# A nanobody against a RelE/ParE family toxin

The binder covers the exposed edge of a β-strand and an adjoining helical face, where acidic side chains surround a few hydrophobic ones. This surface belongs to a type II toxin-antitoxin system RelE/ParE family toxin from Gammaproteobacteria. The structures and binding effects described here are a prediction model's plausible estimates, and none has been measured.

Target: MCAEKTEQQEVDVYMSRRFEKYFDSLTEPEQKEVDEQIELIMDNPEIGEKKKGDLDFLRVHKFRMNNQQYLLAYSWVEQKVKIYLLSMGSHENFYDDQKRHRKADLRLIS

Starting nanobody: QVQLQESGGGLVQPGGSLRLSCAASGSDLSNYVFGWYRQDPGKGRELVALIYSSGGKAYAGSVKGRFTISRDNAKNTVYLEMSSLKPEDTAVYYCNARDARSVEEDDSFWGQGTQVTVSS

Backbone model:
Amino acid sequence: MCAEKTEQQEVDVYMSRRFEKYFDSLTEPEQKEVDEQIELIMDNPEIGEKKKGDLDFLRVHKFRMNNQQYLLAYSWVEQKVKIYLLSMGSHENFYDDQKRHRKADLRLIS
Amino acid sequence: QVQLQESGGGLVQPGGSLRLSCAASGSDLSNYVFGWYRQDPGKGRELVALIYSSGGKAYAGSVKGRFTISRDNAKNTVYLEMSSLKPEDTAVYYCNARDARSVEEDDSFWGQGTQVTVSS
Repeated sequence: MCAEKTEQQEVDVYMSRRFEKYFDSLTEPEQKEVDEQIELIMDNPEIGEKKKGDLDFLRVHKFRMNNQQYLLAYSWVEQKVKIYLLSMGSHENFYDDQKRHRKADLRLIS
Repeated sequence: QVQLQESGGGLVQPGGSLRLSCAASGSDLSNYVFGWYRQDPGKGRELVALIYSSGGKAYAGSVKGRFTISRDNAKNTVYLEMSSLKPEDTAVYYCNARDARSVEEDDSFWGQGTQVTVSS
């Protein structure tokens, strides 16, 4: 019986070390909120705004938590069916920080 | 109340494999996010893998390609299959469960841990 119903391929998610450290530093309620946002990204990997230029491997998903806007930078590597969670933060220097980690991130997602 | 019991740890040689189990008891756990964390002596606890209620899985980069998390909702058990083990994987491994539907801080539960030692 085959429906082509490949229901949907499961997407694997991998975390950079800096994402892991940020996540581990959050309170448990904050971790629950971030888990929900990760699930949204898994359900629709293109939900984040795709960036251009030096950061064109990134998408950024914005959400609110604790009355602040947070940014979650990730890469959707469609050929591998993998999402790489790269960084999270709430400060205006966020994109400069991603530029500083560009080489390491490109190595991780390759 | 949710109670978690890890098992399956032990001593293994580098390159070896182990399967950890986390048996959960309590009410309906189908909406819980389960995770494996590990802790070296003198260090903080670090995330290893998560499995969401949807079946989605997330892994720390350090275990990419070597560890696999899975769950069996009928048995209320979460597994961590570990392969290609390295001495740096030596740690106490803890199972964690969080109710994704709840916003209360005290809805997270931990097991007591199981020791994994990778040494020749």

Numbering runs sequentially along each chain, without an antibody scheme. Each mutant is built from, and compared with, the incumbent, the best design so far.

## CDR2, CDR3 and the helical face

Serine in place of the binder's Tyr52, with valine in place of Arg98, scores far below the starting design. Tyr52 lies against target Asp35, Ile38, Glu39 and Met42 and hydrogen-bonds to Asp35, which also forms a salt bridge with Arg98. The mutant gives up both ring and charge and has no reliable docked position. Either loss could be responsible.

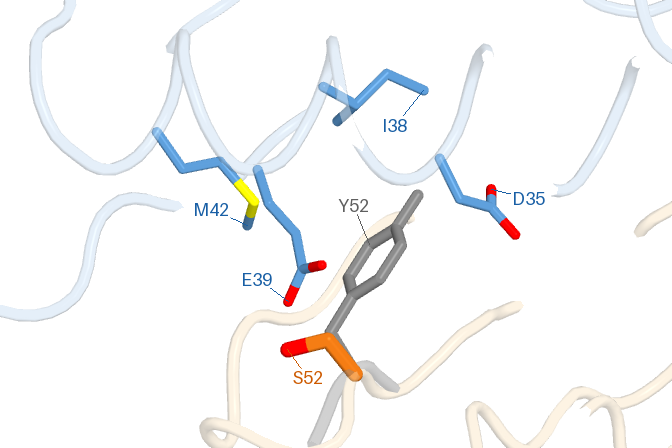
Serine in place of Tyr52, overlaid on the earlier pose by target Asp35, Ile38, Glu39 and Met42, with the old side chain gray, the new orange and the target blue. In every panel, a dashed line is a polar contact in that particular model; the description keeps to bonds found in a majority of the models.

Phenylalanine in place of Tyr52, with threonine in place of Ser53, is predicted to improve binding. The ring keeps its four packing partners but loses the hydrogen bond to Asp35. Thr53 hydrogen-bonds to target Glu39, which serine only grazed. The hydroxyl at 52 appears dispensable, though the credit cannot be divided. This mutant becomes the incumbent.

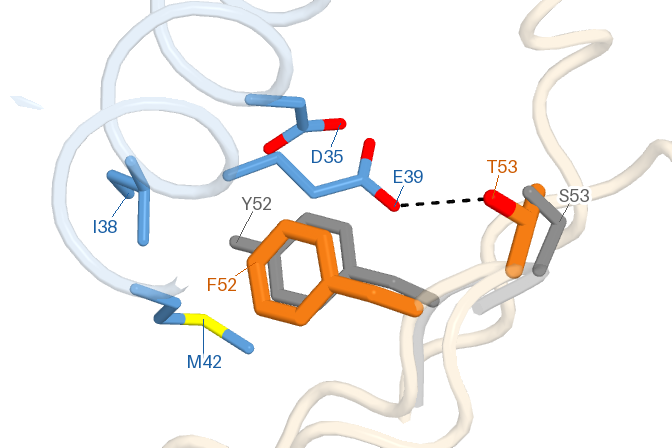
Phenylalanine in place of Tyr52 and threonine in place of Ser53, with target Asp35, Ile38, Glu39 and Met42.

Asparagine in place of Phe52 scores far below the incumbent, and the model cannot place the binder with confidence. A small polar amide is probably a poor cover for target Ile38 and Met42.

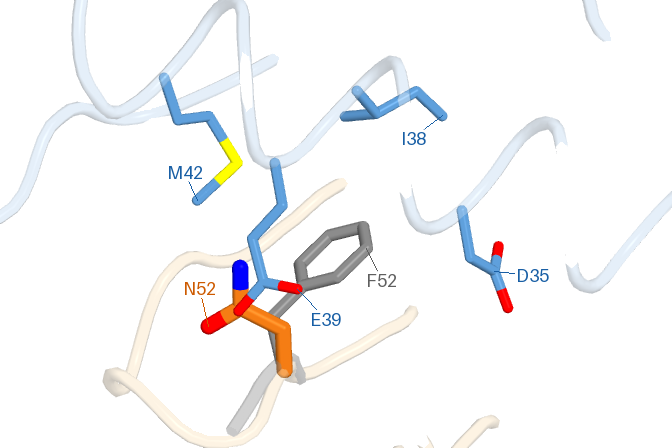
Asparagine in place of Phe52, overlaid on the earlier pose by target Asp35, Ile38, Glu39 and Met42.

Isoleucine in place of Arg98, with glutamate in place of Ser102, is predicted to impair binding severely. Arg98 pairs with target Asp35 and the Ser102 backbone bonds to target Lys32, whereas the mutant's docking is uncertain. Removing a positive charge and adding a negative one plausibly suits this acidic face badly.

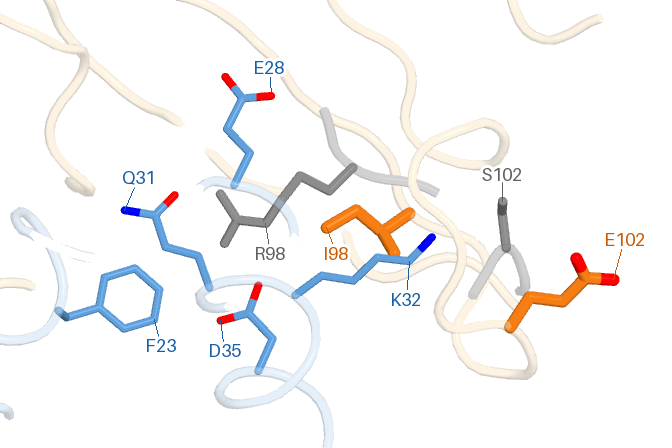
Isoleucine in place of Arg98 and glutamate in place of Ser102, with target Phe23, Glu28, Gln31, Lys32 and Asp35.

With arginine in place of Gly55 and tryptophan in place of Gly56, the design scores far below the incumbent. Both glycines brush target Glu10, and Gly56 also brushes Met42. No dependable complex emerges, perhaps because of the added bulk or because the turn needs a glycine's flexibility.

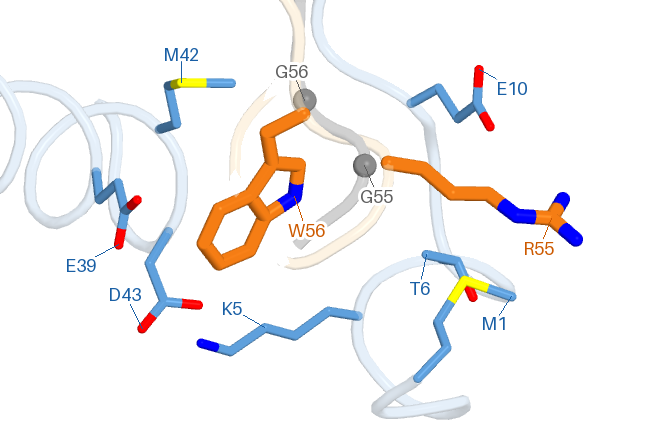
Arginine in place of Gly55 and tryptophan in place of Gly56, with target residues including Glu10, Glu39, Met42 and Asp43.

## The strand edge and the loop tips

Phenylalanine in place of Tyr59 scores level with the incumbent, which stays. Both residues make backbone hydrogen bonds to target Val13 and Met15 and rest against Tyr14, so the hydroxyl seems to add little.

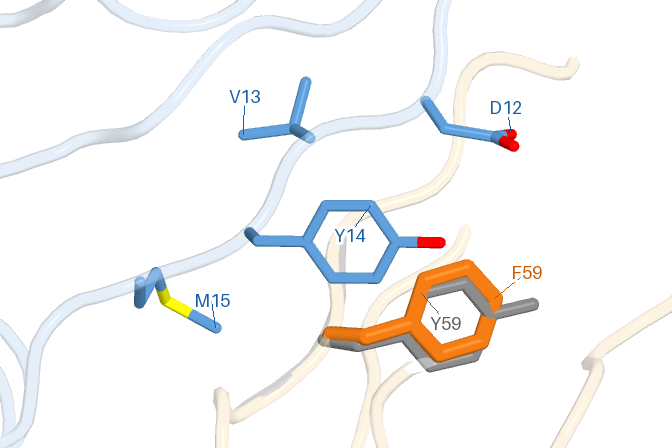
Phenylalanine in place of Tyr59, with target Asp12, Val13, Tyr14 and Met15.

Asparagine in place of Tyr59 is predicted to impair binding. The backbone bonds and the contact with target Tyr14 persist, so the contacts alone do not explain it. An aromatic ring may pack better and favor the strand conformation more than asparagine does.

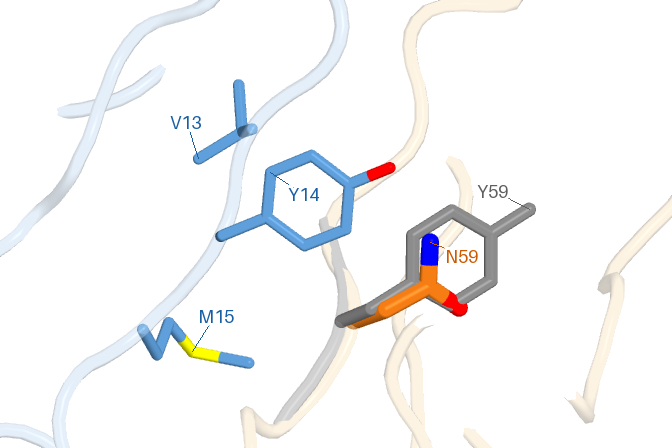
Asparagine in place of Tyr59, with target Val13, Tyr14 and Met15.

Leucine in place of Ala100 scores above the incumbent and replaces it. Alanine scarcely reaches target Lys32, while leucine lies against Lys32, Asp35 and Glu36, and binder Arg98 gains a hydrogen bond to Gln31. Charged side chains have nonpolar stems, which leucine likely covers.

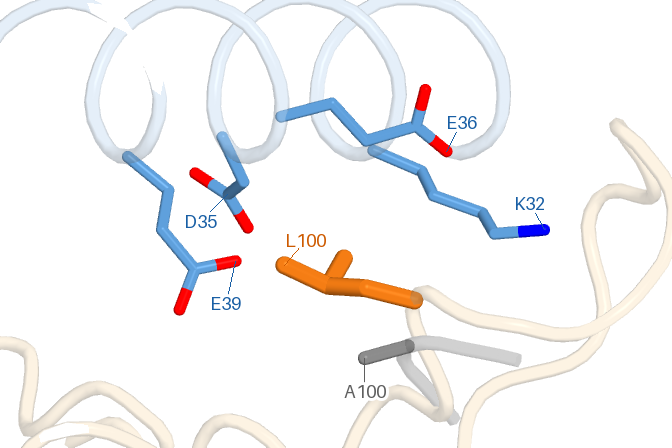
Leucine in place of Ala100, with target Lys32, Asp35, Glu36 and Glu39.

Serine in place of Gly55 leaves predicted binding about unchanged and is not kept. The faint contact with target Glu10 gives way to no consistent contact, suggesting that this position contributes little.

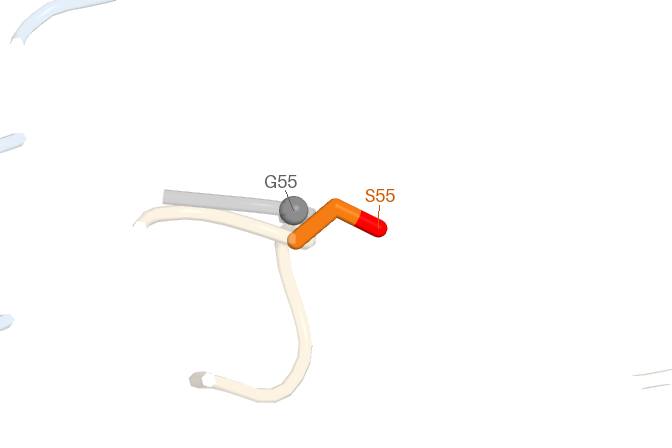
Serine in place of Gly55, with no target residue near enough to draw.

Tryptophan in place of Ser102 scores below the incumbent. The backbone bond to target Lys32 survives, and the indole finds no partner. The cause is unclear, though leaving a large hydrophobic group exposed may be costly.

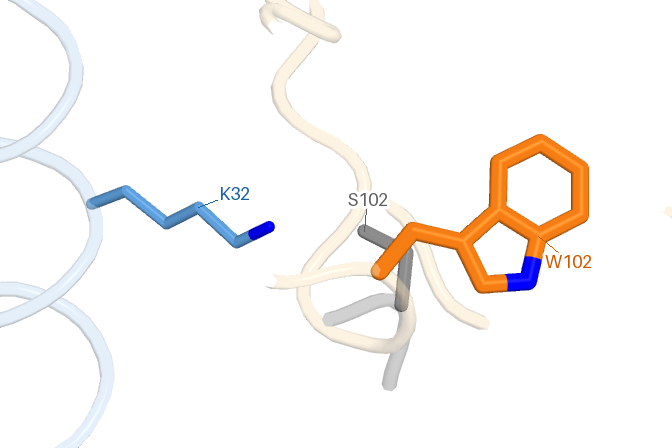
Tryptophan in place of Ser102, with target Lys32.

## The loops along the acidic helix

Asparagine in place of Ser54 is predicted to improve binding, and is carried forward. Serine only skims target Glu39, whereas the longer amide hydrogen-bonds to Asp43, and neighboring Thr53 now packs against Glu39. The extra reach toward a carboxylate probably helps.

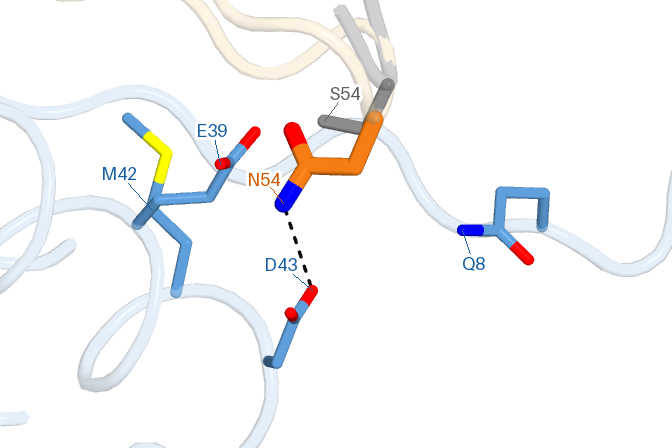
Asparagine in place of Ser54, with target Gln8, Glu39, Met42 and Asp43.

Leucine in place of Gly55 roughly ties with the incumbent, so glycine stays. Like serine, it makes no lasting target contact, although binder Ala60 settles against target Glu20. The position evidently has room for a side chain but little use for one.

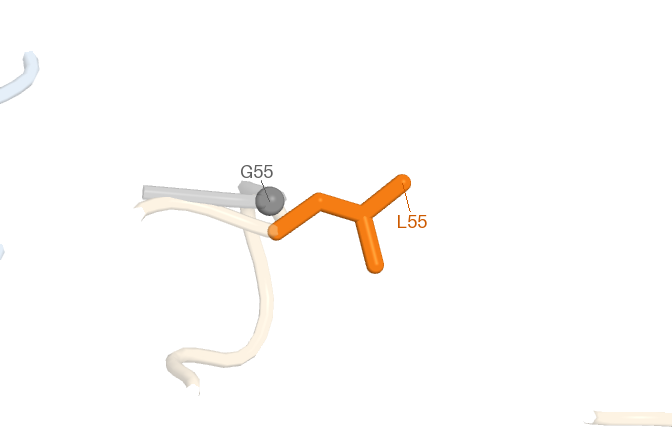
Leucine in place of Gly55, with no target residue near enough to draw.

Asparagine in place of Thr53 scores above the incumbent and takes over. Threonine's hydrogen bonds and packing with target Glu39 dwindle to a glancing contact. Elsewhere, binder Ala60 meets Glu20, Gly61 pairs with the Met15 backbone, and Leu100 packs against Asp35. The benefit may come from better seating of the whole binder.

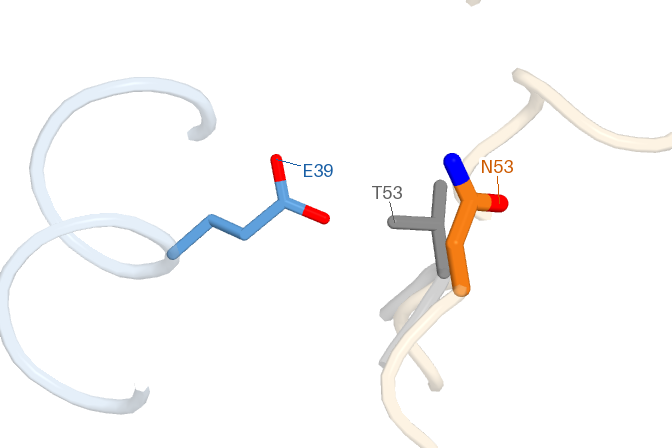
Asparagine in place of Thr53, with target Glu39.

Glutamate in place of Asp99 is predicted to improve binding and is adopted. Neither residue does more than graze target Lys32. However, binder Leu100 shifts from Asp35 toward Glu39, and Arg101 gains packing and a backbone hydrogen bond with target Glu36. The effect looks indirect, through the shape of CDR3.

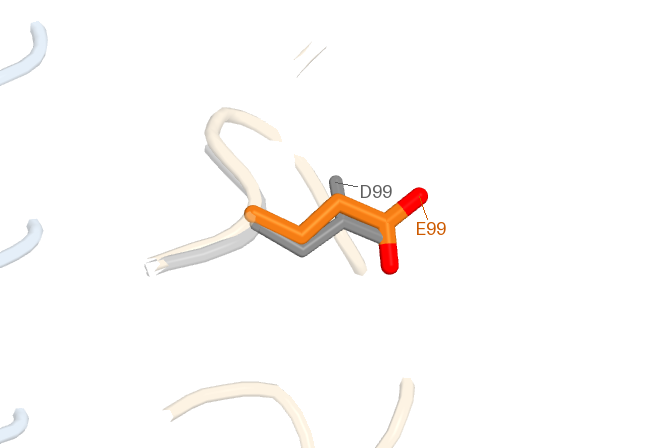
Glutamate in place of Asp99, with no target residue near enough to draw.

## The paired strand and the helix contacts

Phenylalanine in place of Tyr59, with lysine in place of Arg101, scores below the incumbent. Phe59 retains the strand contacts. Lys101 keeps the backbone bond to target Glu36 but loses arginine's packing there and its salt bridge with Glu39. Since Phe59 alone was neutral in an earlier design, lysine is the likelier cause, perhaps for lack of arginine's broad guanidinium group.

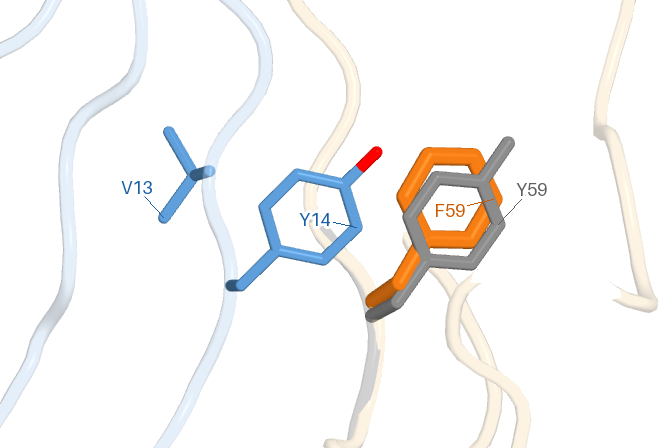
Phenylalanine in place of Tyr59, with target Val13 and Tyr14.

Serine in place of Phe52 is predicted to impair binding severely. With no ring over target Asp35, Ile38, Glu39 and Met42, the binder has no trustworthy placement. Serine does this even with Arg98 present, echoing asparagine at the same position.

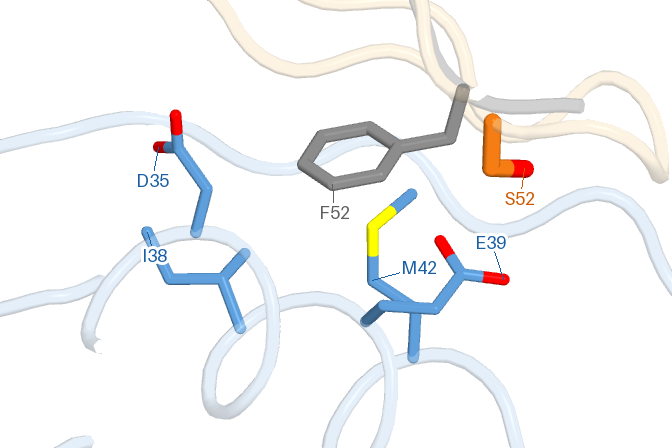
Serine in place of Phe52, with target Asp35, Ile38, Glu39 and Met42.

Proline in place of Gly55, with arginine in place of Tyr59, scores far below the incumbent. Pro55 has no stable partner. Residue 59 leaves target Val13, Tyr14 and Met15 to pack on Met42 and form a salt bridge with Asp43, and binder Lys64 loses Tyr14. The binder appears to have slipped off the strand edge, and either mutation could have moved it.

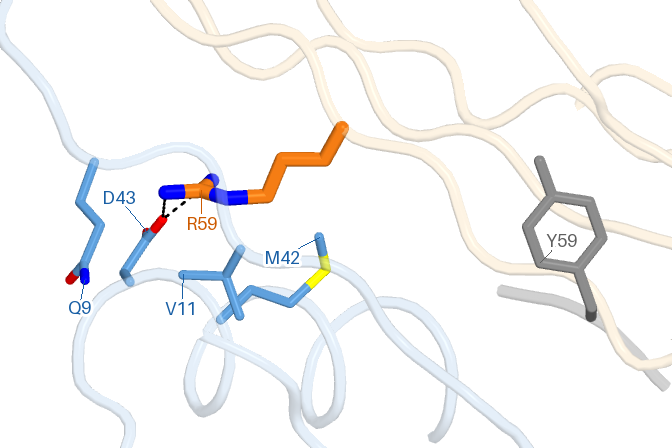
Arginine in place of Tyr59, with the old binder overlaid on the new pose, by target Gln9, Val11, Met42 and Asp43.

Leucine in place of Tyr59 scores below the incumbent. As with asparagine, the backbone bonds and the contact with target Tyr14 remain. Hydrophobicity alone seems insufficient, and a flat ring may fit Tyr14 better.

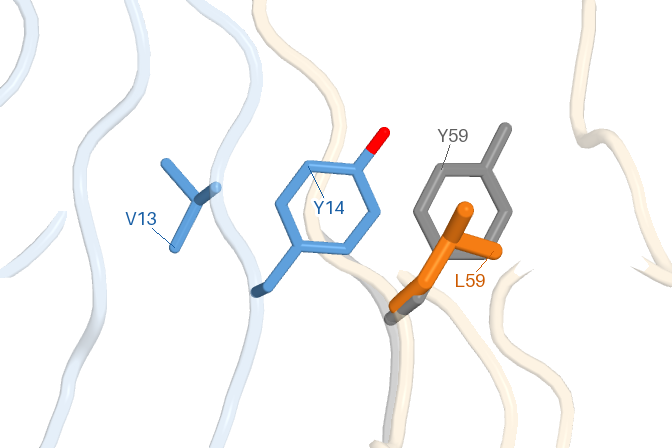
Leucine in place of Tyr59, with target Val13 and Tyr14.

Tyrosine in place of Lys57 is predicted to impair binding greatly. It keeps the backbone bond to target Val13, packs on Gln9 and Asp12, and hydrogen-bonds to Asp12. Yet binder Gly61 loses its backbone pairing with Met15. The new contacts may come at the expense of the strand's alignment.

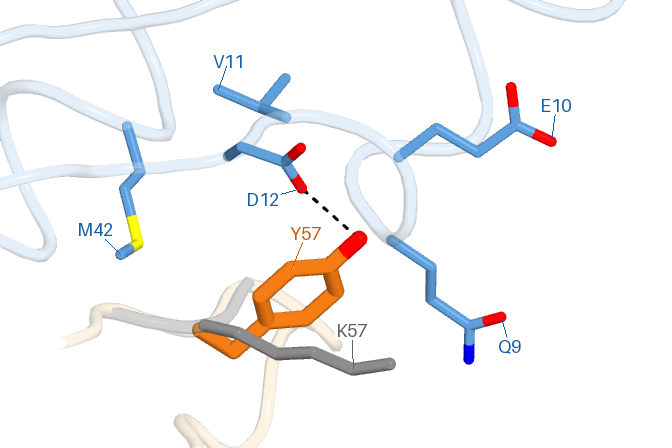
Tyrosine in place of Lys57, with target Gln9, Glu10, Val11, Asp12 and Met42.

## The interface as a whole

The best design carries Phe52, Asn53, Asn54, Glu99 and Leu100. It scores far above the starting nanobody, and its interface is modelled with confidence.

Final nanobody: QVQLQESGGGLVQPGGSLRLSCAASGSDLSNYVFGWYRQDPGKGRELVALIFNNGGKAYAGSVKGRFTISRDNAKNTVYLEMSSLKPEDTAVYYCNARELRSVEEDDSFWGQGTQVTVSS

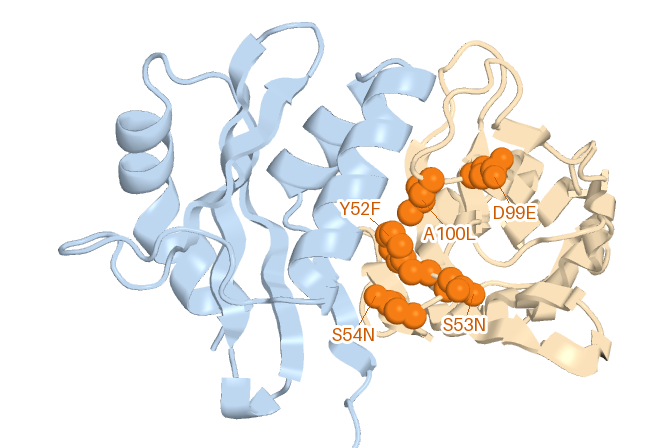
The final complex, with the target pale blue, the binder pale orange and the side chains that differ from the start as orange spheres.

Along the strand edge, the predictions favor intact backbone pairing from binder Lys57, Tyr59 and Gly61 to target Val13 and Met15, with an aromatic residue at 59 against Tyr14. On the helix, they favor a ring at binder position 52 over Ile38 and Met42, leucine at 100 beside Glu36 and Glu39, and asparagine at 54 reaching Asp43. Arginines at 98 and 101 pair with target Asp35 and Glu39, though neither is tested alone. Asn53 and Glu99 seem to help by positioning other residues, while position 55 tolerates serine or leucine without gain.

The predictions argue against small polar residues at 52, asparagine or leucine at 59, tyrosine at 57, tryptophan at 102, and side-chain contacts won at the cost of the strand pairing.